# Reading a minibinder interface on a HicB family protein

A tryptophan on a helix of the target marks this binding site, which continues across a proline-bearing loop and onto neighbouring strands. The target is a putative RNase H-like HicB family nuclease from Sphaerotilaceae, and its partner is a 92-residue minibinder. All structures and binding effects here are computed, not measured.

Target sequence: MSFFIYPVVVDLPTDRTGWAVVVPDLPGCFAGGNSLAEAMAAARGAVIRWVVTARAEGLAVPPPSSIEALQAMPDYRGWVVRTIQVELPD

Starting binder: SLERELAQLRRRVPILRRQLKESVEEVRKYALIALVNYLGTPGFTEEEAEEVVRKFREKAGKAKTVEEVLEALEEGYEEAARIKDRSLRRAQ

Co-folded model of the target and the binder:
């Protein structure tokens, strides 16, 4: 097991959706919830599942980007940047 | 609700599209990962998750464009959301 800190981007709920979390370094890694705390906990689970599935498909696990690099991405403009710590299986 | 779940999942498809700029094969792999990740959340039996994945692989495997792969993902999400909704209703 190894610890990693991934930056995540969080979008606020709307009338139609709950909290949304995206892990930009991990394409297809999404989470959500009815509260920020729930969405962040779900994001840690999503990262673990992402890594397990990606390895089964023969894909490398991208390392975390810096927050600065993520803030330069126009696709996530207006999203709140947070971090998550995950313990990943070796 | 089902409507809120579908709205959330449908939002993920264009985000994935923007995350990936490359080949149909690359999109096929990451779309599968996104779908499997959702199927790992509460509300699915192992058999239900396996059937959704099987249908996705069959359709996405025949896809010749990125858009066709993403259509397969959207269909997989819609099926999964309906399964989860039925599961939650039975638990009430």
């Amino acid at each position: 097991m190894s610890f990693f800190i991934y930056p995540v981007v969080v979008d606020l709920p709307t009338d139609r959706t709950g909290w949304a979390v995206v892990v930009p370094d991990l394409p297809g890694c999404f989470a959500g919830g009815n509260s920020l705390a729930e969405a962040m906990a779900a994001a840690r689970g999503a990262v673990i599942r992402w890594v397990v599935t990606a390895r089964a498909e023969g894909l490398a696990v991208p390392p975390p980007s810096s927050i600065e690099a993520l803030q330069a991405m126009p696709d996530y403009r207006g999203w709140v940047v947070r971090t998550i710590q995950v313990e990943l299986p070796d | 609700s089902l409507e809120r779940e579908l709205a959330q999942l449908r939002r993920r498809v264009p985000i994935l599209r923007r995350q990936l700029k490359e080949s149909v094969e690359e999109v096929r792999k990451y779309a599968l990962i996104a779908l499997v990740n959702y199927l790992g959340t509460p509300g699915f039996t192992e058999e239900e998750a396996e059937e959704v994945v099987r249908k996705f692989r069959e359709k996405a495997g025949k896809a010749k464009t990125v858009e066709e792969v993403l259509e397969a993902l959207e269909e997989g999400y819609e099926e999964a959301a309906r399964i989860k909704d039925r599961s939650l209703r039975r638990a009430q």

Binder helix 1 runs past the target's T17, D11, V22, F30 and P27. Binder helix 2 lies against the target helix carrying R49, E57 and the tryptophan, W50. Each candidate makes several swaps in the parent sequence, the best design so far, and is compared with it. Swapped residues always belong to the binder.

## Helix 1 and the target's strands

Basically, R11->F + L16->G + Y77->F pushes predicted binding sharply downward. Binder R11 forms a salt bridge with target D11. Phenylalanine touches the target's D11, A20, V22 and W79 but cannot pair with a charge, while glycine gives up the leucine's contact with target P27 and may loosen the helix. The binder shifts, and its I15 leaves target V22 and F30.

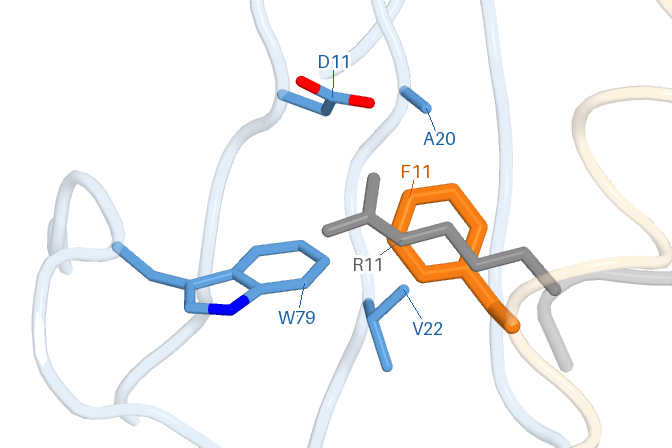
R11->F near target D11, A20, V22 and W79, with the old binder laid onto the new pose (old side chain gray, new orange, target residues blue). Dashes in these pictures mark polar contacts in a single prediction; the text follows the consensus of the predictions, so the two can differ.

The predicted annotation for R4->Q + R11->Q + L32->E is affinity-reducing. The glutamines lose a hydrogen bond to the target's T17 backbone and the salt bridge to its D11. Binder E32 puts a negative charge beside target E57, whose salt bridge with binder R57 disappears. Poorer charge pairing at both ends of the site is a plausible cause.

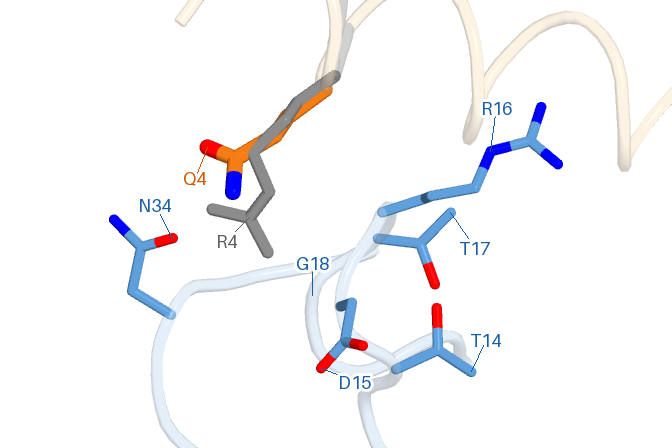
R4->Q beside the target loop from T14 to G18.

In this model, R12->M + I15->M + L20->F appears to leave the binder worse at binding the target. Binder position 15 trades target F30 for Y76 and W79, and binder Q19 moves its hydrogen bond from the target's G28 backbone to that of P24. Binder M12 and F20 keep their predecessors' partners, so the extra hydrophobic surface seems to rearrange the fit without improving it.

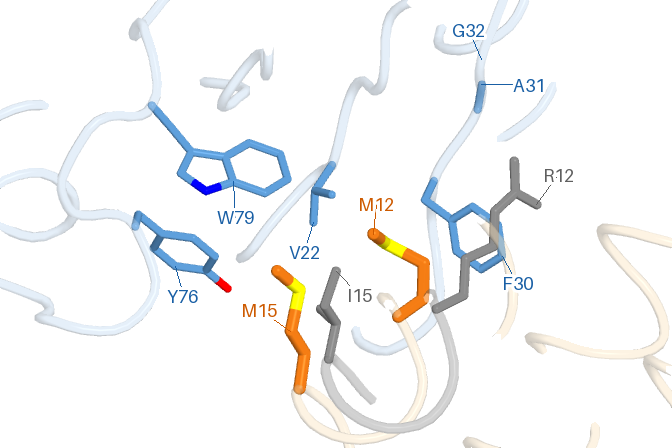
I15->M and R12->M among target V22, F30, Y76 and W79.

## Both helices and the target's loops

R11->E + Y30->K + L32->D pushes computed binding far downward. No reliable pose emerges, so we reason from the parent sequence. The new acids would face target D11 and E57, inviting repulsion, and lysine removes an aromatic ring that rests against target P27, W50 and L59.

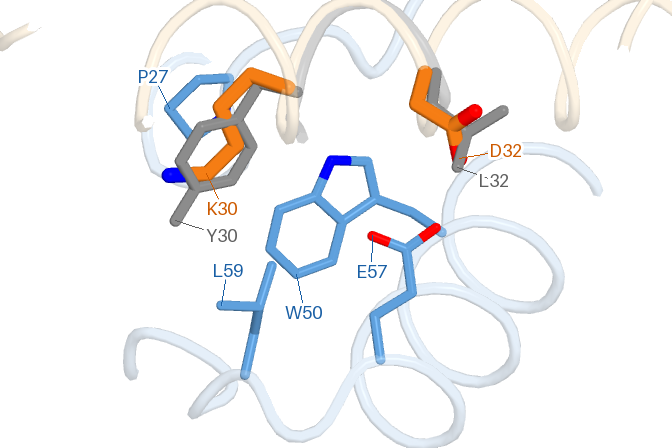
Y30->K and L32->D with target P27, W50, E57 and L59.

For Q8->S + R12->K + K29->L, the prediction reads affinity-reducing. Binder Q8 hydrogen-bonds to the backbone of target W19, whereas the shorter serine only grazes the nearby loop. Binder K12 still meets target F30, and L29 meets target E57 and L59. The lost backbone bond is the most visible cost, though it is not tested alone.

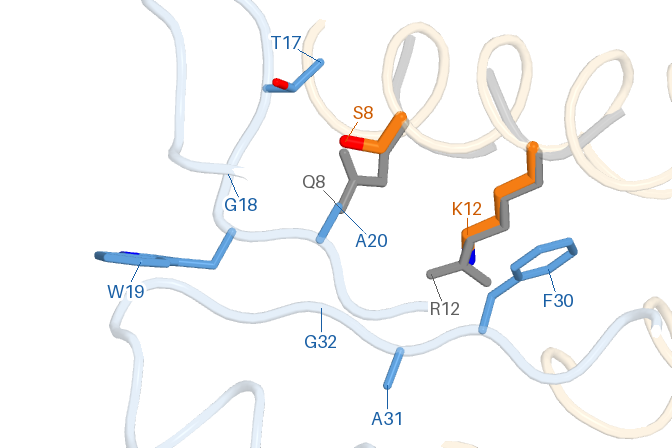
Q8->S and R12->K near target T17, G18, W19 and F30.

In this model, R12->V + I15->M + G40->W appears to make binding much weaker. The new tryptophan reaches target R49, which glycine scarcely does. However, binder position 15 leaves target F30, and binder R11 stops packing against target D11 and W79. A gain on one helix can come with losses on the other.

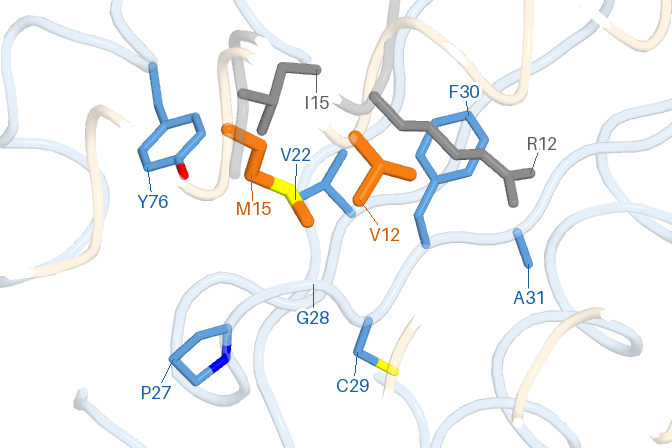
I15->M and R12->V near target V22, G28 and F30.

Basically, I15->V + R57->W + Y77->R sends expected binding steeply downward. The binder cannot be placed with confidence, so its new contacts are unknown. Valine shortens a side chain that sits on target V22 and F30, and tryptophan cannot replace the salt bridge to target E57. Either could contribute.

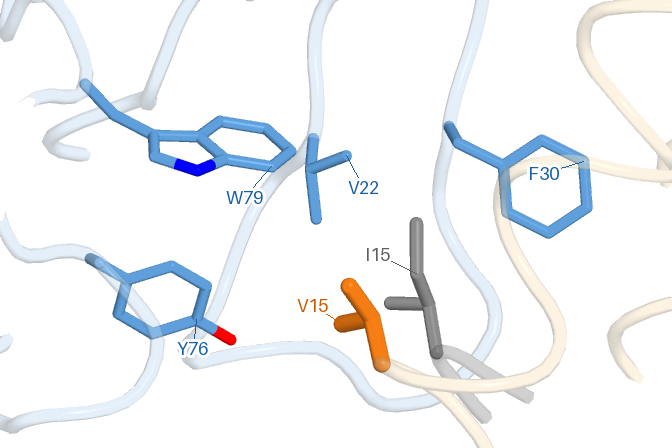
I15->V with target V22, F30, Y76 and W79.

The computed annotation for L16->A + L20->D + G40->F is strongly affinity-reducing. Again the pose is uncertain. In the parent sequence both leucines cover target P27, so shrinking one and charging the other probably deprives that nonpolar ring of suitable neighbours.

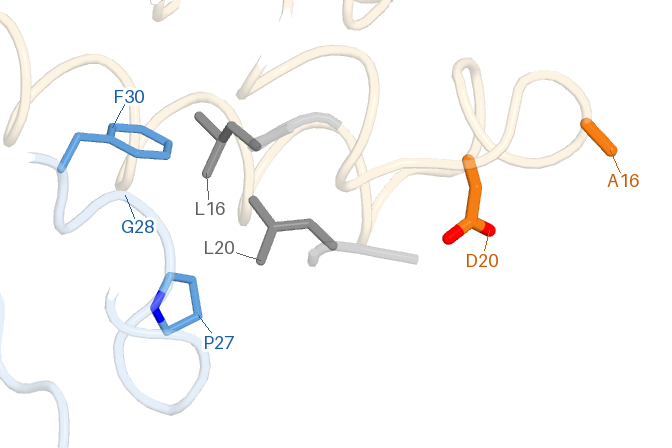
L16->A and L20->D near target P27, G28 and F30, with the variant laid onto the earlier design's pose.

## The W50 helix and the neighbouring strand

In this model, R18->K + V24->P + I33->V appears to leave the binder better at binding the target. Valine keeps the isoleucine's contacts with target W50, T53 and A54 using one less carbon. Binder K18 brushes target D75, and binder Q8 gains a hydrogen bond to the target's G18 backbone. Binder P24 makes no lasting contact, but proline often suits the beginning of a helix and may steady helix 2. No single swap can take the credit, and all three enter the parent sequence.

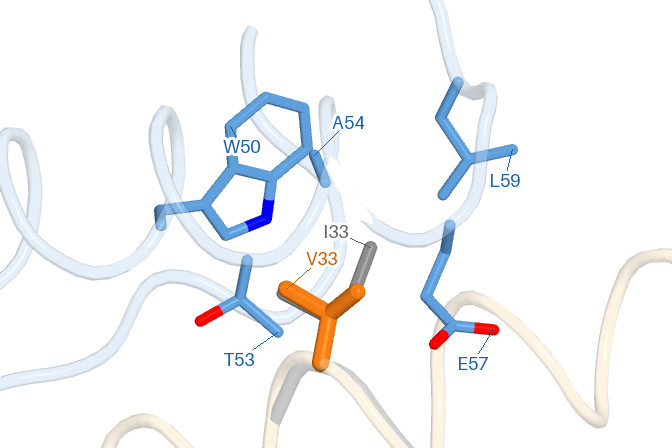
I33->V against target W50, T53 and A54.

R4->D + N37->S + Y77->K drives predicted binding far downward. Binder N37 hydrogen-bonds to target R49 and the backbone of A46, while serine merely touches R49. Binder D4 loses the arginine's bonds to the target's D15 and T17 backbone, and binder Q8 loses its bonds too. A new salt bridge from binder R12 to target D11 apparently cannot make up for these polar anchors.

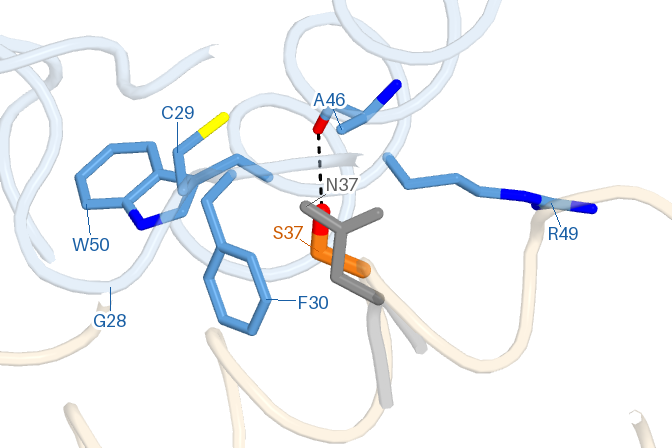
N37->S near target A46, R49 and W50.

The predicted annotation for Q8->D + R11->K + V33->L is roughly affinity-neutral. Lysine preserves the salt bridge to target D11, and aspartate keeps the bond to the target's G18 backbone while losing the one to W19. Leucine holds the valine's contacts and adds target L59. Each swap retains much of the old interaction, which may explain the tie. The parent sequence stays.

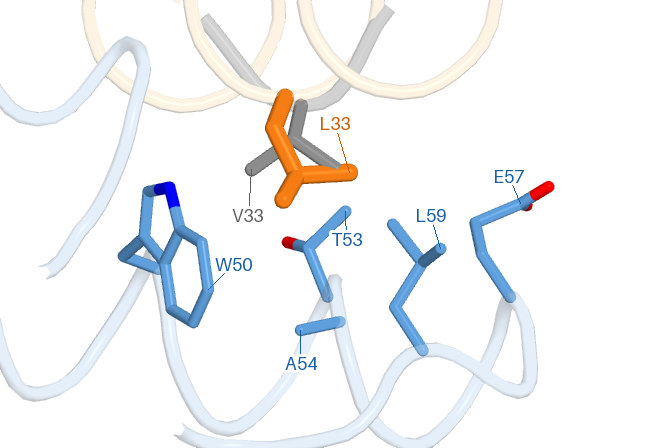
V33->L against target W50, T53, A54 and L59.

In this model, R12->F + K18->R + K55->E appears to leave the binder no better or worse. Phenylalanine lies on target F30, as arginine does, and also reaches A20, suggesting that position 12 can do without its charge. Binder R18 only skims target D75, E55 has no stable partner, and binder Q8 loses its bond to target G18. These swaps are not kept.

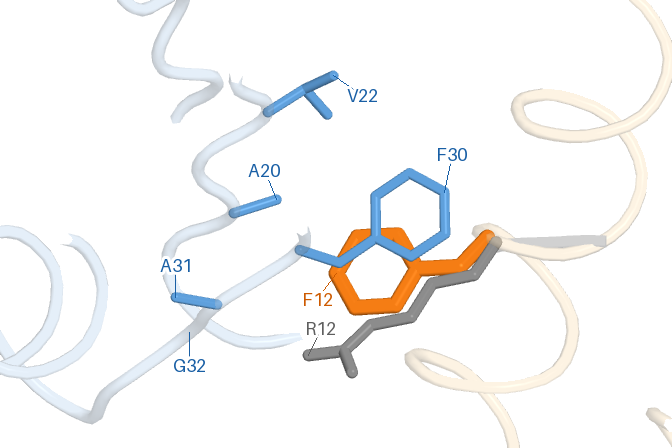
R12->F beside target A20, V22 and F30.

Basically, R4->Q + Y30->T + V33->E pushes modelled binding a long way down. Threonine keeps target P27 but loses W50 and L59. Glutamate hydrogen-bonds to target W50, yet placing a charge in this largely nonpolar patch is probably costly. Binder Q4 also lacks the arginine's backbone bonds, and binder L16 and L20 both come off target P27.

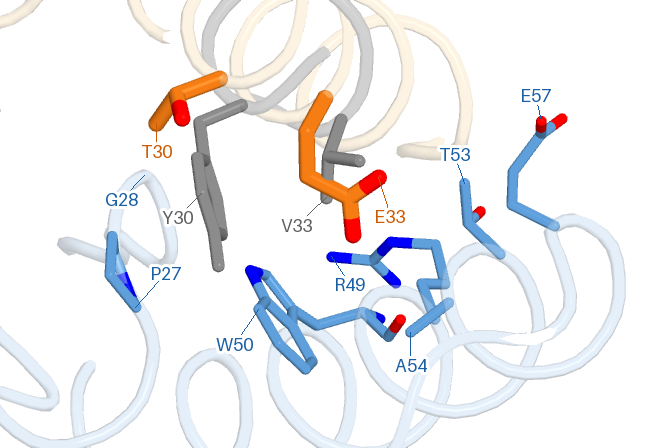
V33->E and Y30->T near target P27, W50, T53 and A54.

## The middle of the site, around target G28 and F30

For R12->I + Q19->I + K29->Y, the prediction is strongly affinity-reducing. Binder Q19 hydrogen-bonds to target Y76 and the G28 backbone. Isoleucine there still touches target P27, but its side chain can form neither bond. Binder positions 12 and 29 keep their partners, while I15 loses target F30. The glutamine may help hold helix 1 in register.

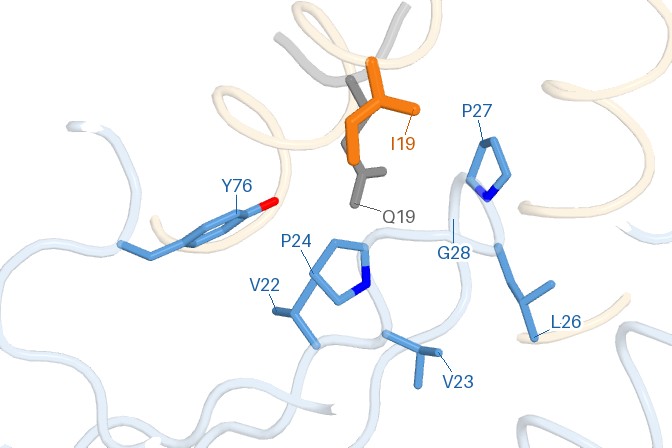
Q19->I among target P27, G28 and Y76.

In this model, R12->N + I15->F + K29->Y appears to leave a much poorer binder. Phenylalanine retains target V22, F30 and W79 and adds Y76, and the other swaps keep their old partners. Elsewhere, binder R11, L16 and Y30 lose target W79, P27 and L59, respectively. The larger rings may be displacing their neighbours.

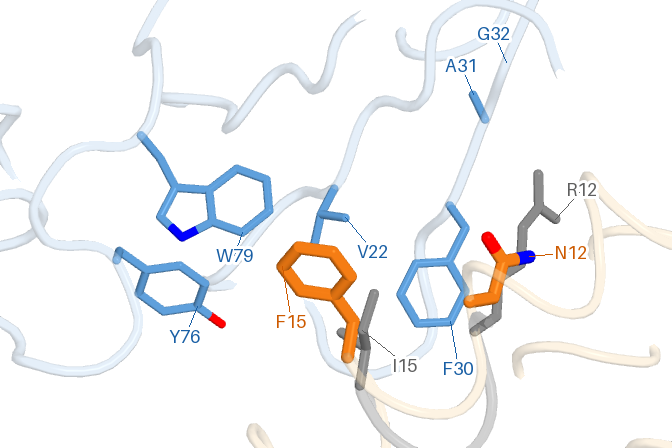
I15->F and R12->N near target V22, F30, Y76 and W79.

## Helix 2 and the scaffold behind it

L32->A + N37->R + R57->L pushes expected binding sharply downward. There is no dependable pose to inspect. In the parent sequence, binder L32 and R57 both engage target E57, and N37 bonds to target A46 and R49. The swaps would disturb both sites and put a long, positive side chain near target R49.

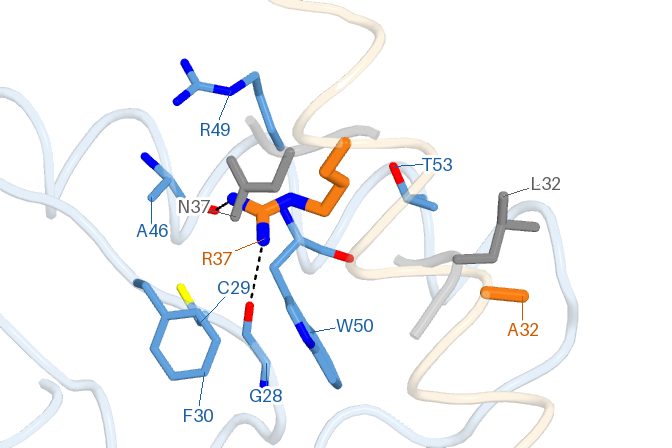
N37->R and L32->A with target A46, R49, W50 and T53.

The computed annotation for E26->I + E50->R + V66->R is affinity-enhancing. These positions lie in binder helices 2, 3 and 4, and none holds a contact with the target before or after. The only contact change is that binder L16 leaves target F30, so the interface does not explain the gain. An effect on the binder's fold or overall charge is possible. All three swaps join the parent sequence.

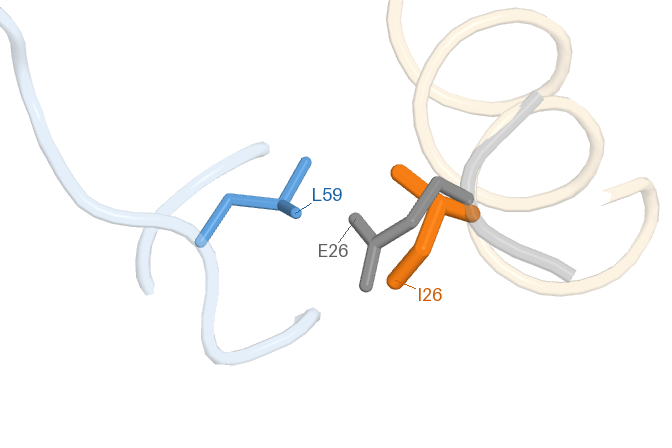
E26->I with target L59.

In this model, I15->M + K29->D + L32->M appears to weaken binding. Both methionines keep the earlier contacts, and M15 adds target W79. Binder D29, however, brings a negative charge close to target E57, and binder V33 loses target A54. Repulsion is a reasonable suspect, and the parent sequence is retained.

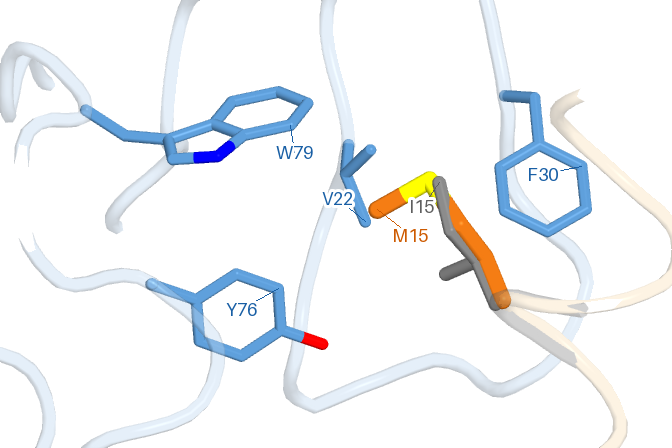
I15->M among target V22, F30, Y76 and W79.

## The whole interface

The best design carries R18->K + V24->P + I33->V together with E26->I + E50->R + V66->R. It is predicted to bind far better than the start, with a confidently modelled interface. Of its changed residues, only V33 sits firmly against the target.

Final binder: SLERELAQLRRRVPILRKQLKESPEIVRKYALVALVNYLGTPGFTEEEAREVVRKFREKAGKAKTREEVLEALEEGYEEAARIKDRSLRRAQ

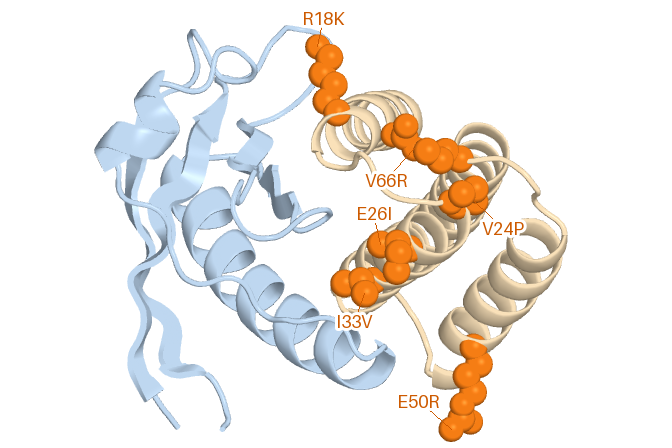
The final complex, with the target pale blue, the binder pale orange and side chains that differ from the start as orange spheres.

Along binder helix 1, the predictions favor arginine at 4 and a hydrogen-bonding side chain at 8 for the target backbone around T17, plus a positive charge at 11 for target D11. They favor isoleucine at 15 over target V22 and F30, leucines at 16 and 20 around target P27, and glutamine at 19 for target G28 and Y76. Position 12 accommodates arginine or phenylalanine.

Along binder helix 2, they favor tyrosine at 30 and an aliphatic residue at 33 against target W50, with asparagine at 37 for target A46 and R49. Binder L32 and, from helix 3, R57 suit target E57.

Because the swaps come in groups, these preferences are inferences. The predictions argue against acids facing target D11 or E57, charges in the nonpolar patch around target P27 and W50, and trading a hydrogen-bonding anchor for hydrophobic bulk.